The target is an Immunity protein 30 domain-containing protein: MIKKLEEKLLQGKYTDAEKICKKMSRKDLGNMIMNIAYETESISVYSFIQYMIYKTEQLEWMELAIDVMINPLCFLEGAYSIALFHSREVLRIEKNVENLERILFFYHIPEKLVSIEEAKEIAKEILKMDPTNKVVFELNL

The starting binder is a nanobody, numbered sequentially along its chain: QLQLVESGGGLVQAGGSMRLSCAASRNIESDSVGWHRQAPGKQRELVAKIAGDGAPYADSVKGRFTISRDNTKNTVYLQMNSLKVEDTAVYYCAALDLGPYLYYWGQGTQVTVSS

This is the structural model for those sequences.
């Protein structure tokens, strides 16, 4: 199963890859895609995830894109910028403390993809929902 | 709250080896943990990361550095072999707690590689 999915992803056969994915539980699918990304470090894994985001508009695919770019594909040029893009996409769809906290990760990394000015605005939003939020206090925002 | 403490740095001759340790104040098995480095006058850069099922590396260290984790000691290691002068930097351990998406940094340990 995993080797067949890997082959389709590397070949760009995303219609076939989608058929394989529909036979799996959501948890097993996420783990399998992460494993393939770790083994191959291939941009085609992300491209398939984006294909699925485009077809389904499901938050879970957007969250998988974030995870893939932060972890297995983190050394690809632009990986964290892509992760930030999808983090903002998720936040626009579902505004909550967890999704706001995810934006602050991009403030704290050395690349500083989120400015201190935006981070302070995000922190204000978080504190309205969770006045004792640990992330805001740990970051001194 | 997570505290990270790096150790194992120091002076080493080019071609030598060194192992860095990053001790965590709690279990970090489910965290994404990485080593970064910052050479004088340069931006801090990711060197290696360990999360779940895998460990990607920067091209400049592939085949020479190995990141590993001992969950019984809440410690992440960076084994550095075939060291080069350009590996001279302060090495930082960083962990991302995926629960609250909170990123923690250690204080850093100096590695100096002499020719």
């Amino acid at each position: 199963m995993i080797k067949k999915l890997e082959e389709k992803l590397l070949q760009g056969k995303y219609t076939d890859a989608e058929k394989i994915c529909k036979k799996m539980s959501r948890k097993d699918l996420g783990n399998m895609i992460m494993n393939i990304a770790y083994e191959t470090e291939s941009i085609s894994v992300y491209s398939f995830i984006q294909y699925m985001i485009y077809k389904t508009e499901q938050l879970e695919w957007m969250e998988l894109a974030i995870d893939v770019m932060i972890n297995p594909l983190c050394f690809l040029e632009g990986a964290y910028s892509i992760a930030l893009f999808h983090s903002r996409e998720v936040l626009r769809i579902e505004k909550n403390v967890e999704n706001l906290e995810r934006i602050l990760f991009f403030y704290h990394i050395p690349e500083k993809l989120v400015s201190i000015e935006e981070a302070k605005e995000i922190a204000k939003e978080i504190l309205k929902m969770d006045p004792t939020n640990k992330v805001v206090f740990e970051l001194n925002l | 709250q997570l505290q990270l403490v790096e150790s194992g740095g120091g002076l080493v001759q080019a071609g030598g080896s060194m192992r860095l340790s990053c001790a965590a104040s709690r279990n970090i098995e489910s965290d994404s943990v990485g080593w970064h480095r910052q050479a004088p006058g340069k931006q801090r850069e990711l060197v290696a990361k360990i999360a779940g099922d895998g460990a990607p590396y920067a091209d400049s260290v592939k085949g020479r550095f190995t990141i590993s984790r001992d969950n019984t000691k809440n410690t992440v290691y960076l084994q550095m072999n075939s060291l080069k002068v350009e590996d001279t930097a302060v090495y930082y351990c960083a962990a991302l707690d995926l629960g609250p998406y909170l990123y923690y940094w250690g204080q850093g340990t100096q590695v100096t590689v002499s020719s």

Every structure here, and every verdict on whether binding rises, falls or holds, is computed rather than measured.

In the binder's CDR3 loop, P100 grazes target E101 and V135. Is P100A better, worse, or the same for binding, compared with the starting design?

Result: Worse, by prediction. Alanine grazes the same pair, and binder Y101 gains contact with target F105. The contacts don't explain the drop. The starting design remains the template, the best design so far.

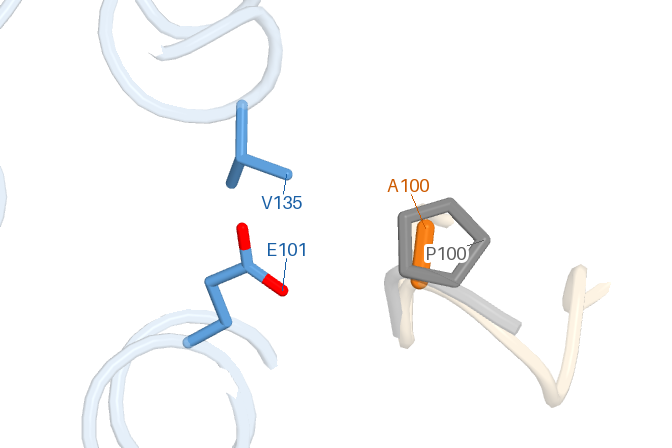
P100A beside target E101 and V135, with the old side chain gray, the new one orange and target residues blue. These views use one predicted model apiece and draw its polar contacts as dashes; the text counts only contacts that most of the models share.

Binder K49, in CDR2, hydrogen-bonds to target Y80 and the I70 backbone while touching N71 and C74. Binder A51 meets target N71 and makes a backbone hydrogen bond to Y38, and binder L102 rests on target V135 and E138. Is K49V/A51I/L102M an upgrade?

Result: No, a large predicted downgrade. The candidate cannot be placed reliably on the target, so there are no new contacts to interpret, and no single mutation can be blamed.

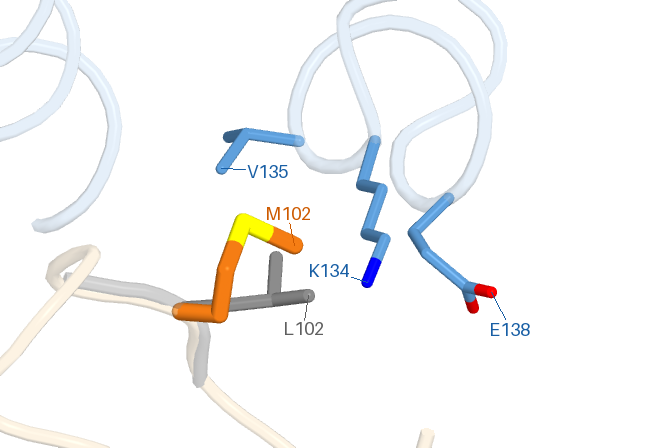
L102M, laid onto the template's pose, near target K134, V135 and E138.

Binder A51 touches target Y38 and N71, while P56, also in CDR2, lies against target Y38, P72 and F75. Is A51L/P56A deleterious to binding?

Result: No; it is predicted to be advantageous, and this candidate becomes the template. L51 keeps the contact with target N71 but loses the hydrogen bond, A56 retains only target F75, and binder Y101 picks up target F105. Growing one side chain while shrinking another may seat CDR2 better, though their contributions cannot be separated.

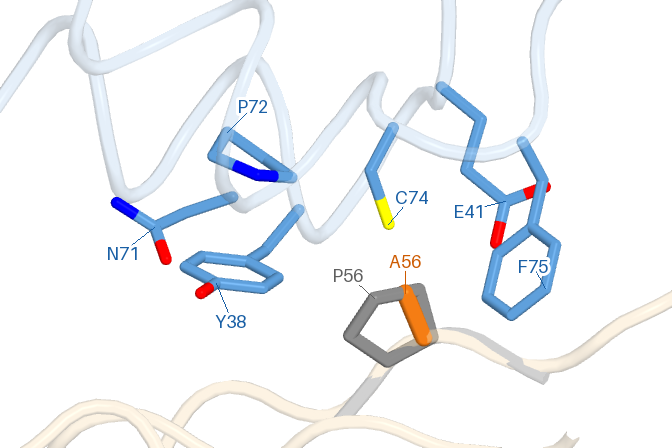
P56A among target Y38, E41, N71, P72, C74 and F75.

In CDR3, Y103 sits against target F105, H108 and I109, with a backbone hydrogen bond to H108. Should Y103L be avoided?

Result: No, it boosts predicted binding and is carried forward. Leucine touches target H108 and I109, although this model lacks the F105 contact and the hydrogen bond. A compact hydrophobic side chain may fit this largely nonpolar patch more easily than a tyrosine ring.

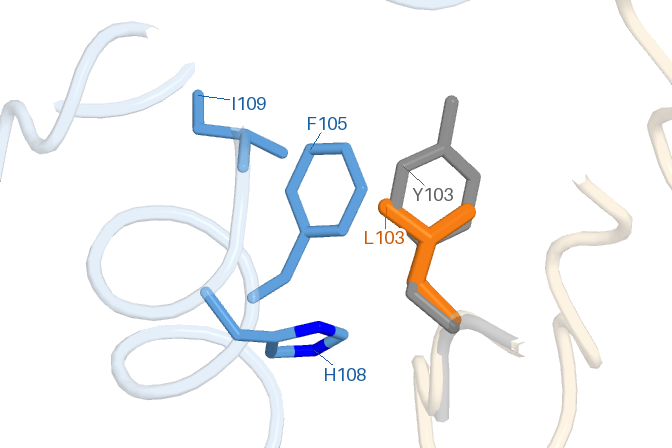
Y103L with target F105, H108 and I109.

G99, also in CDR3, only brushes target E98 and E101. Is G99R better than the template, worse, or the same?

Result: Better, in the prediction, so R99 joins the template. The arginine makes no stable target contact. Elsewhere, binder P100 gains target V135, binder L103 gains target F105, and binder Y101 loses a hydrogen bond to target D67. The benefit may be indirect, through a shift in the loop's shape.

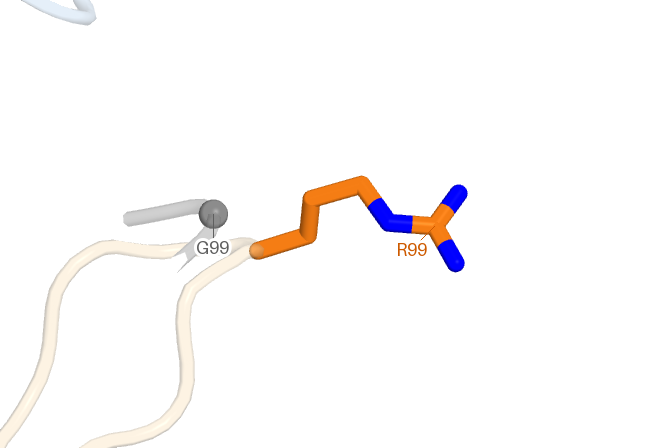
G99R, with no target residue close enough to be drawn.

Back in CDR2, G54 makes only faint contact with target Y38. Is G54D an upgrade?

Result: No, the computed outcome is a steep downgrade. Aspartate leans on target Y38, but binder L51 loses target N71. Glycine allows tight approaches and unusual backbone angles, so adding a side chain may displace this part of the loop.

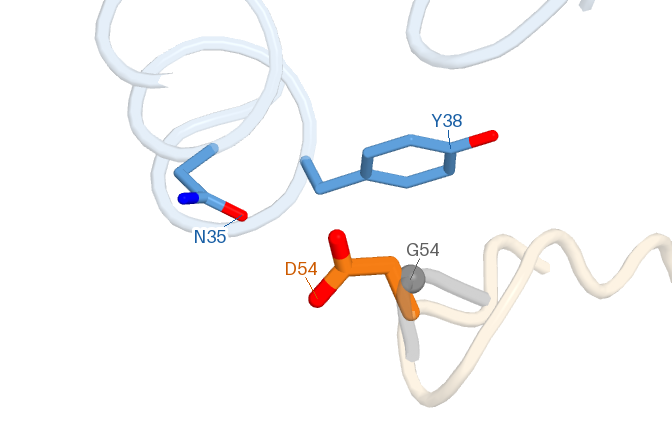
G54D near target N35 and Y38.

Binder P100 now contacts target K134 and V135. Binder L103 covers target F105, H108 and I109, and in this template its backbone hydrogen-bonds to H108. Is P100D/L103P deleterious?

Result: Yes, it is predicted to be severely deleterious, and no trustworthy bound arrangement emerges. Proline restricts the backbone and has no amide hydrogen to donate, which could break the bond to target H108, while aspartate would bring a charge beside the target's nonpolar V135. Either or both could be responsible.

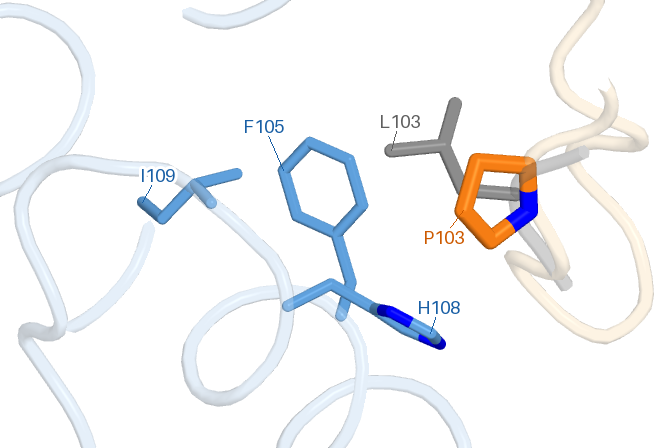
L103P with target F105, H108 and I109.

Binder K49 bonds to target I70 and Y80 and touches C74, binder G54 skims target Y38, and binder A58 rests on target F75. Should K49I/G54Y/A58W be avoided?

Result: Yes, modelled binding drops sharply. I49 keeps target C74 without the hydrogen bonds, Y54 spreads over target N35, Y38 and E39, and W58 stays on target F75. Binder L51 trades target N71 for Y38, binder L103 loses its packing against target H108, and binder Q1 reaches target E138. The added bulk may shift the whole nanobody, but this candidate alone cannot single out a mutation.

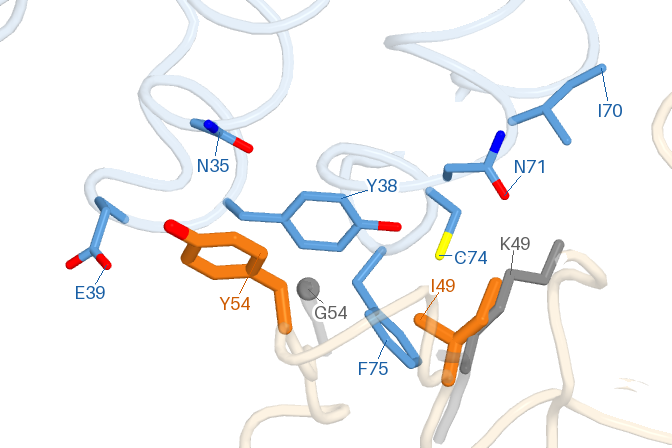
K49I and G54Y among target N35, Y38, E39, I70, N71, C74 and F75.

Now take binder K49 alone, with its hydrogen bonds to target I70 and Y80 and its contact with C74. Is K49V better, worse, or the same?

Result: About the same, by prediction, and the template keeps lysine. Valine loses the bonds and only skirts target N71, C74 and F75. Hydrogen bonds at an interface replace bonds to water, so the lysine's may bring little net gain.

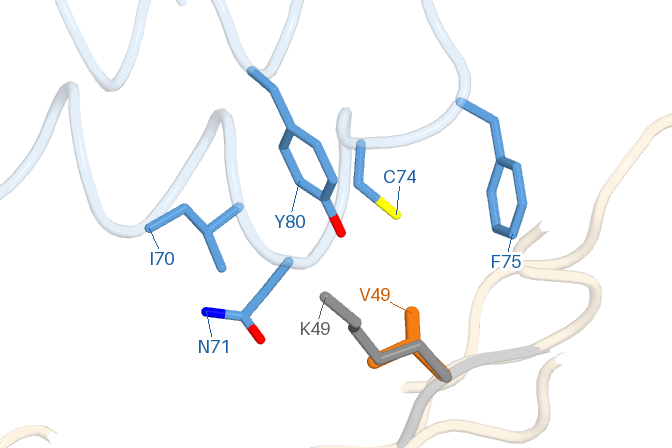
K49V with target I70, N71, C74, F75 and Y80.

Binder G54 still lies at the fringe of target Y38. Is G54R an upgrade?

Result: No, a predicted downgrade. Arginine lies against target Y38 and forms a salt bridge with target E39. Even a well-matched charge pair apparently fails to repay the cost, perhaps that of losing glycine's flexibility.

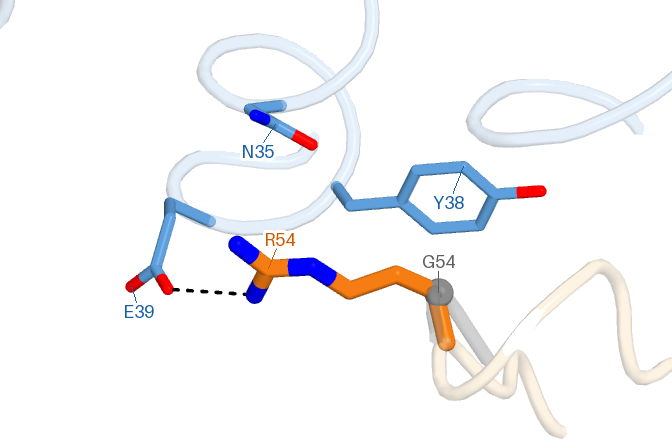
G54R near target N35, Y38 and E39.

Suppose the same binder glycine, just within reach of target Y38, becomes aromatic with no other mutation. Is G54Y deleterious?

Result: Yes, strongly so in the prediction. Tyrosine contacts target N35, Y38 and E39, while binder L51 again moves from target N71 to Y38. The ring seems to gain its contacts by unseating the loop, and it could by itself account for the large drop with K49I/G54Y/A58W.

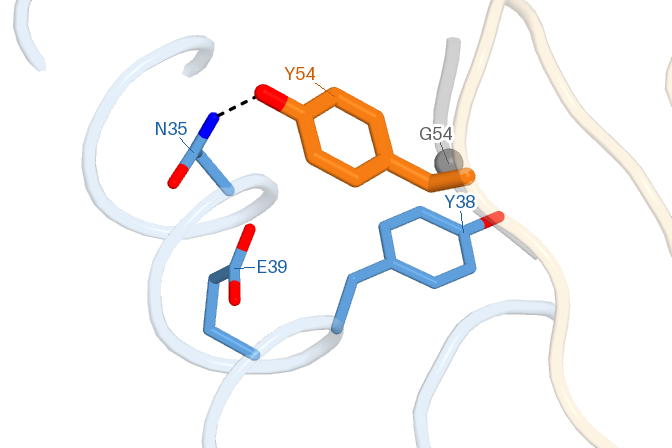
G54Y near target N35, Y38 and E39.

Early in CDR3, L96 presses against target F105. Should L96N be avoided?

Result: Yes, binding is expected to drop. Asparagine hardly reaches target F105, although binder P100 gains target E101 and binder Y101 regains its hydrogen bond to target D67. A polar amide is probably a poor substitute for leucine against a phenyl ring, despite their similar size.

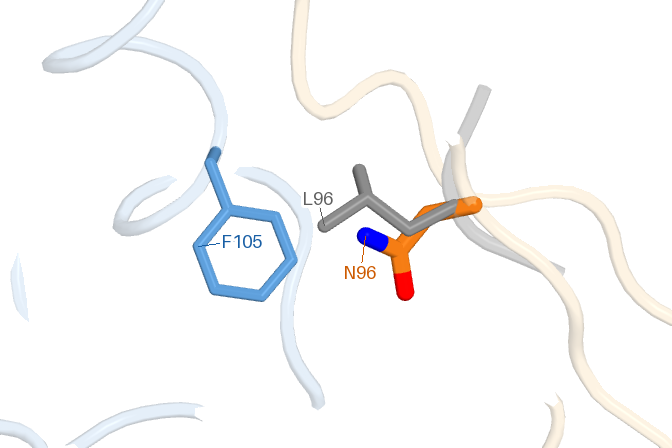
L96N beside target F105.

Y57, in CDR2, brushes target F75, and L102, in CDR3, nestles among target V135, E138 and L139. Is Y57W/L102T better than the template, worse, or the same?

Result: Worse, as computed. W57 remains marginal to target F75, T102 only grazes target V135 and E138, and binder P100 loses target V135. Lost hydrophobic packing from the shorter, more polar threonine is a plausible cause, but neither mutation is tested alone.

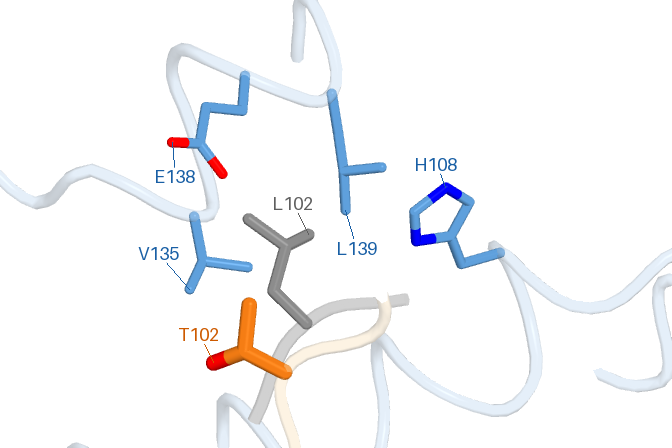
L102T with target H108, V135, E138 and L139.

The smallest possible addition to binder G54, next to target Y38, is a methyl group. Is G54A an upgrade?

Result: No, a large predicted downgrade. Alanine meets target Y38, and binder L51 loses target N71, as it does with aspartate and tyrosine. Arginine spares that contact and costs less, which suggests that the severe losses have more to do with loop placement than side-chain size.

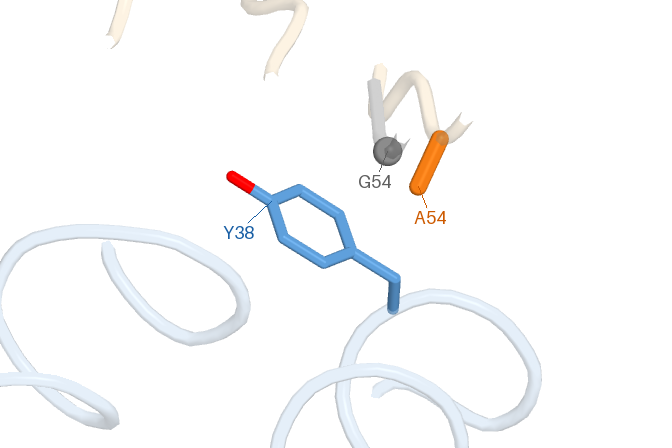
G54A beside target Y38.

Binder Y57 has only a glancing contact with target F75. Is Y57L deleterious?

Result: No, it is predicted to be about neutral, and the template keeps tyrosine. Leucine is just as peripheral to target F75, so the aromatic ring here seems to contribute little.

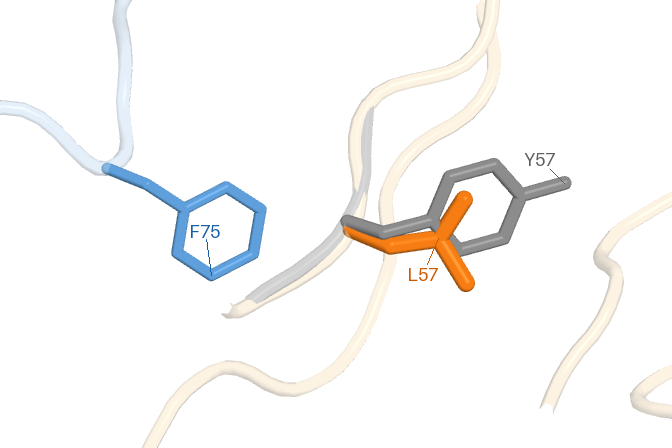
Y57L beside target F75.

Its neighbour in the binder, A56, sits directly against target F75. Should A56M be avoided?

Result: Yes, predicted binding falls steeply. Methionine touches target Y38, P72 and F75, just as the original proline does. Touching more need not mean fitting better: a larger side chain may wedge the surfaces apart, which would also agree with the gain from A51L/P56A.

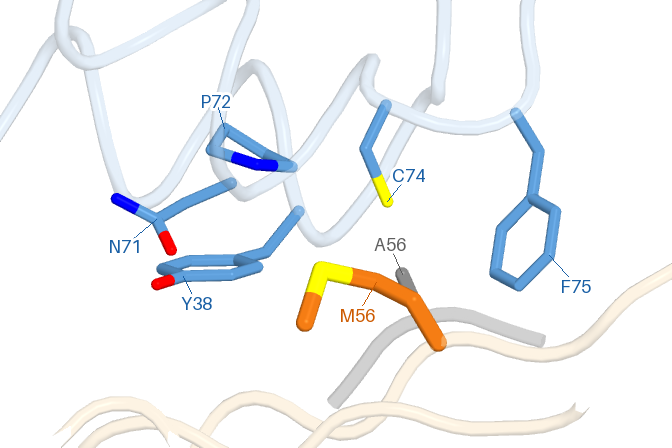
A56M among target Y38, N71, P72, C74 and F75.

Binder G54 skims target Y38, binder P100 meets target K134 and V135, and binder Y101 lies against target R102 and F105. Is G54K/P100T/Y101W better, worse, or the same?

Result: Better, by prediction, and all three mutations enter the template. K54 rests on target Y38, T100 lightly touches target E101, K134 and V135, and W101 spans target I70, E101, R102 and F105. The broad tryptophan ring may fill this site more fully, but no candidate isolates it. Binder L51 keeps target N71, so lysine at 54 appears tolerable in this combination, whether or not it helps.

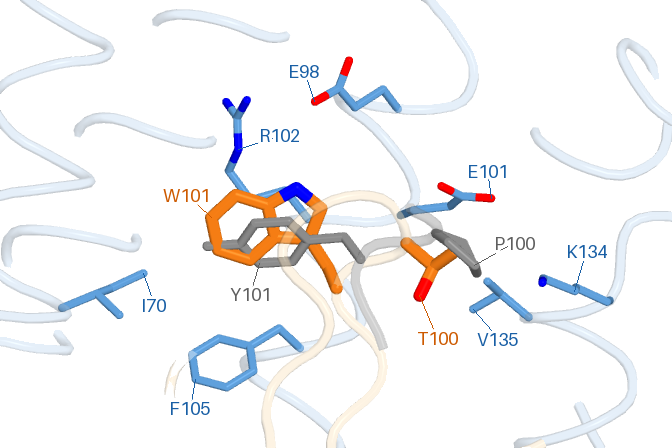
Y101W and P100T among target I70, E98, E101, R102, F105, K134 and V135.

Binder R99 has at most a fleeting contact with target E98 and E101. Is the charge reversal R99E an upgrade?

Result: No, more of a predicted sidegrade, so arginine stays. Glutamate only brushes target E101. Since opposite charges fare alike, the earlier gain from G99R probably owes more to replacing a flexible glycine than to attracting the target's acidic residues.

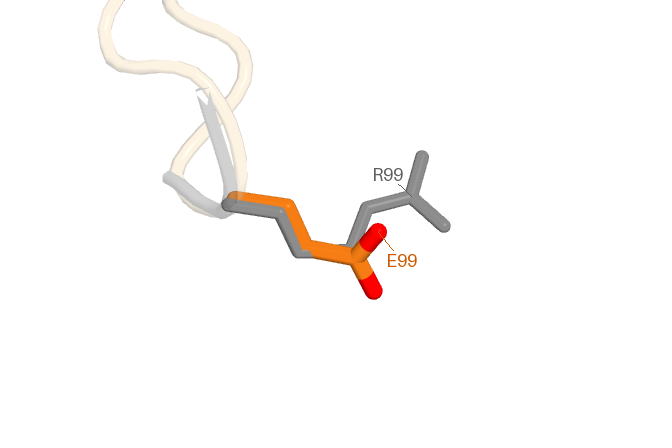
R99E, with no target residue near enough to be drawn.

The best design overall carries A51L/G54K/P56A/G99R/P100T/Y101W/Y103L. It is predicted to bind far better than the start, and its interface is modelled with confidence. Its sequence is: QLQLVESGGGLVQAGGSMRLSCAASRNIESDSVGWHRQAPGKQRELVAKILGDKAAYADSVKGRFTISRDNTKNTVYLQMNSLKVEDTAVYYCAALDLRTWLLYWGQGTQVTVSS

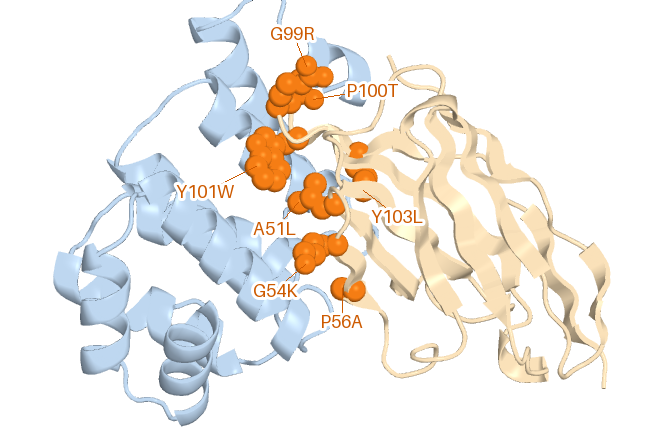
The final complex, with the target pale blue, the binder pale orange and the side chains that differ from the start as orange spheres.

So what does this target want from a binder? In CDR3, the predictions favor a hydrophobic surface: leucine at 96 against target F105, leucine at 102 against target V135, E138 and L139, and leucine over tyrosine at 103, against target F105, H108 and I109. Tryptophan at binder 101 is favored as part of a combination, and binder 99 seems to benefit from a side chain of either charge.

In CDR2, they favor leucine at 51 against target N71, paired with a small alanine at 56 against target F75. Binder positions 49 and 57 are more forgiving, accepting valine and leucine respectively. Other modelled contacts go untested, including binder S32 with target N71, binder L46 with target C74 and F75, binder K62 with target E41, and binder W105 with target P110.

The predictions argue against methionine at binder 56, polar asparagine at 96, and the combinations that put threonine at 102 or proline at 103. Binder position 54 needs particular care: every lone replacement of glycine tried lowers predicted binding, most of all when binder L51 is drawn away from target N71, and lysine is supported there only alongside P100T/Y101W.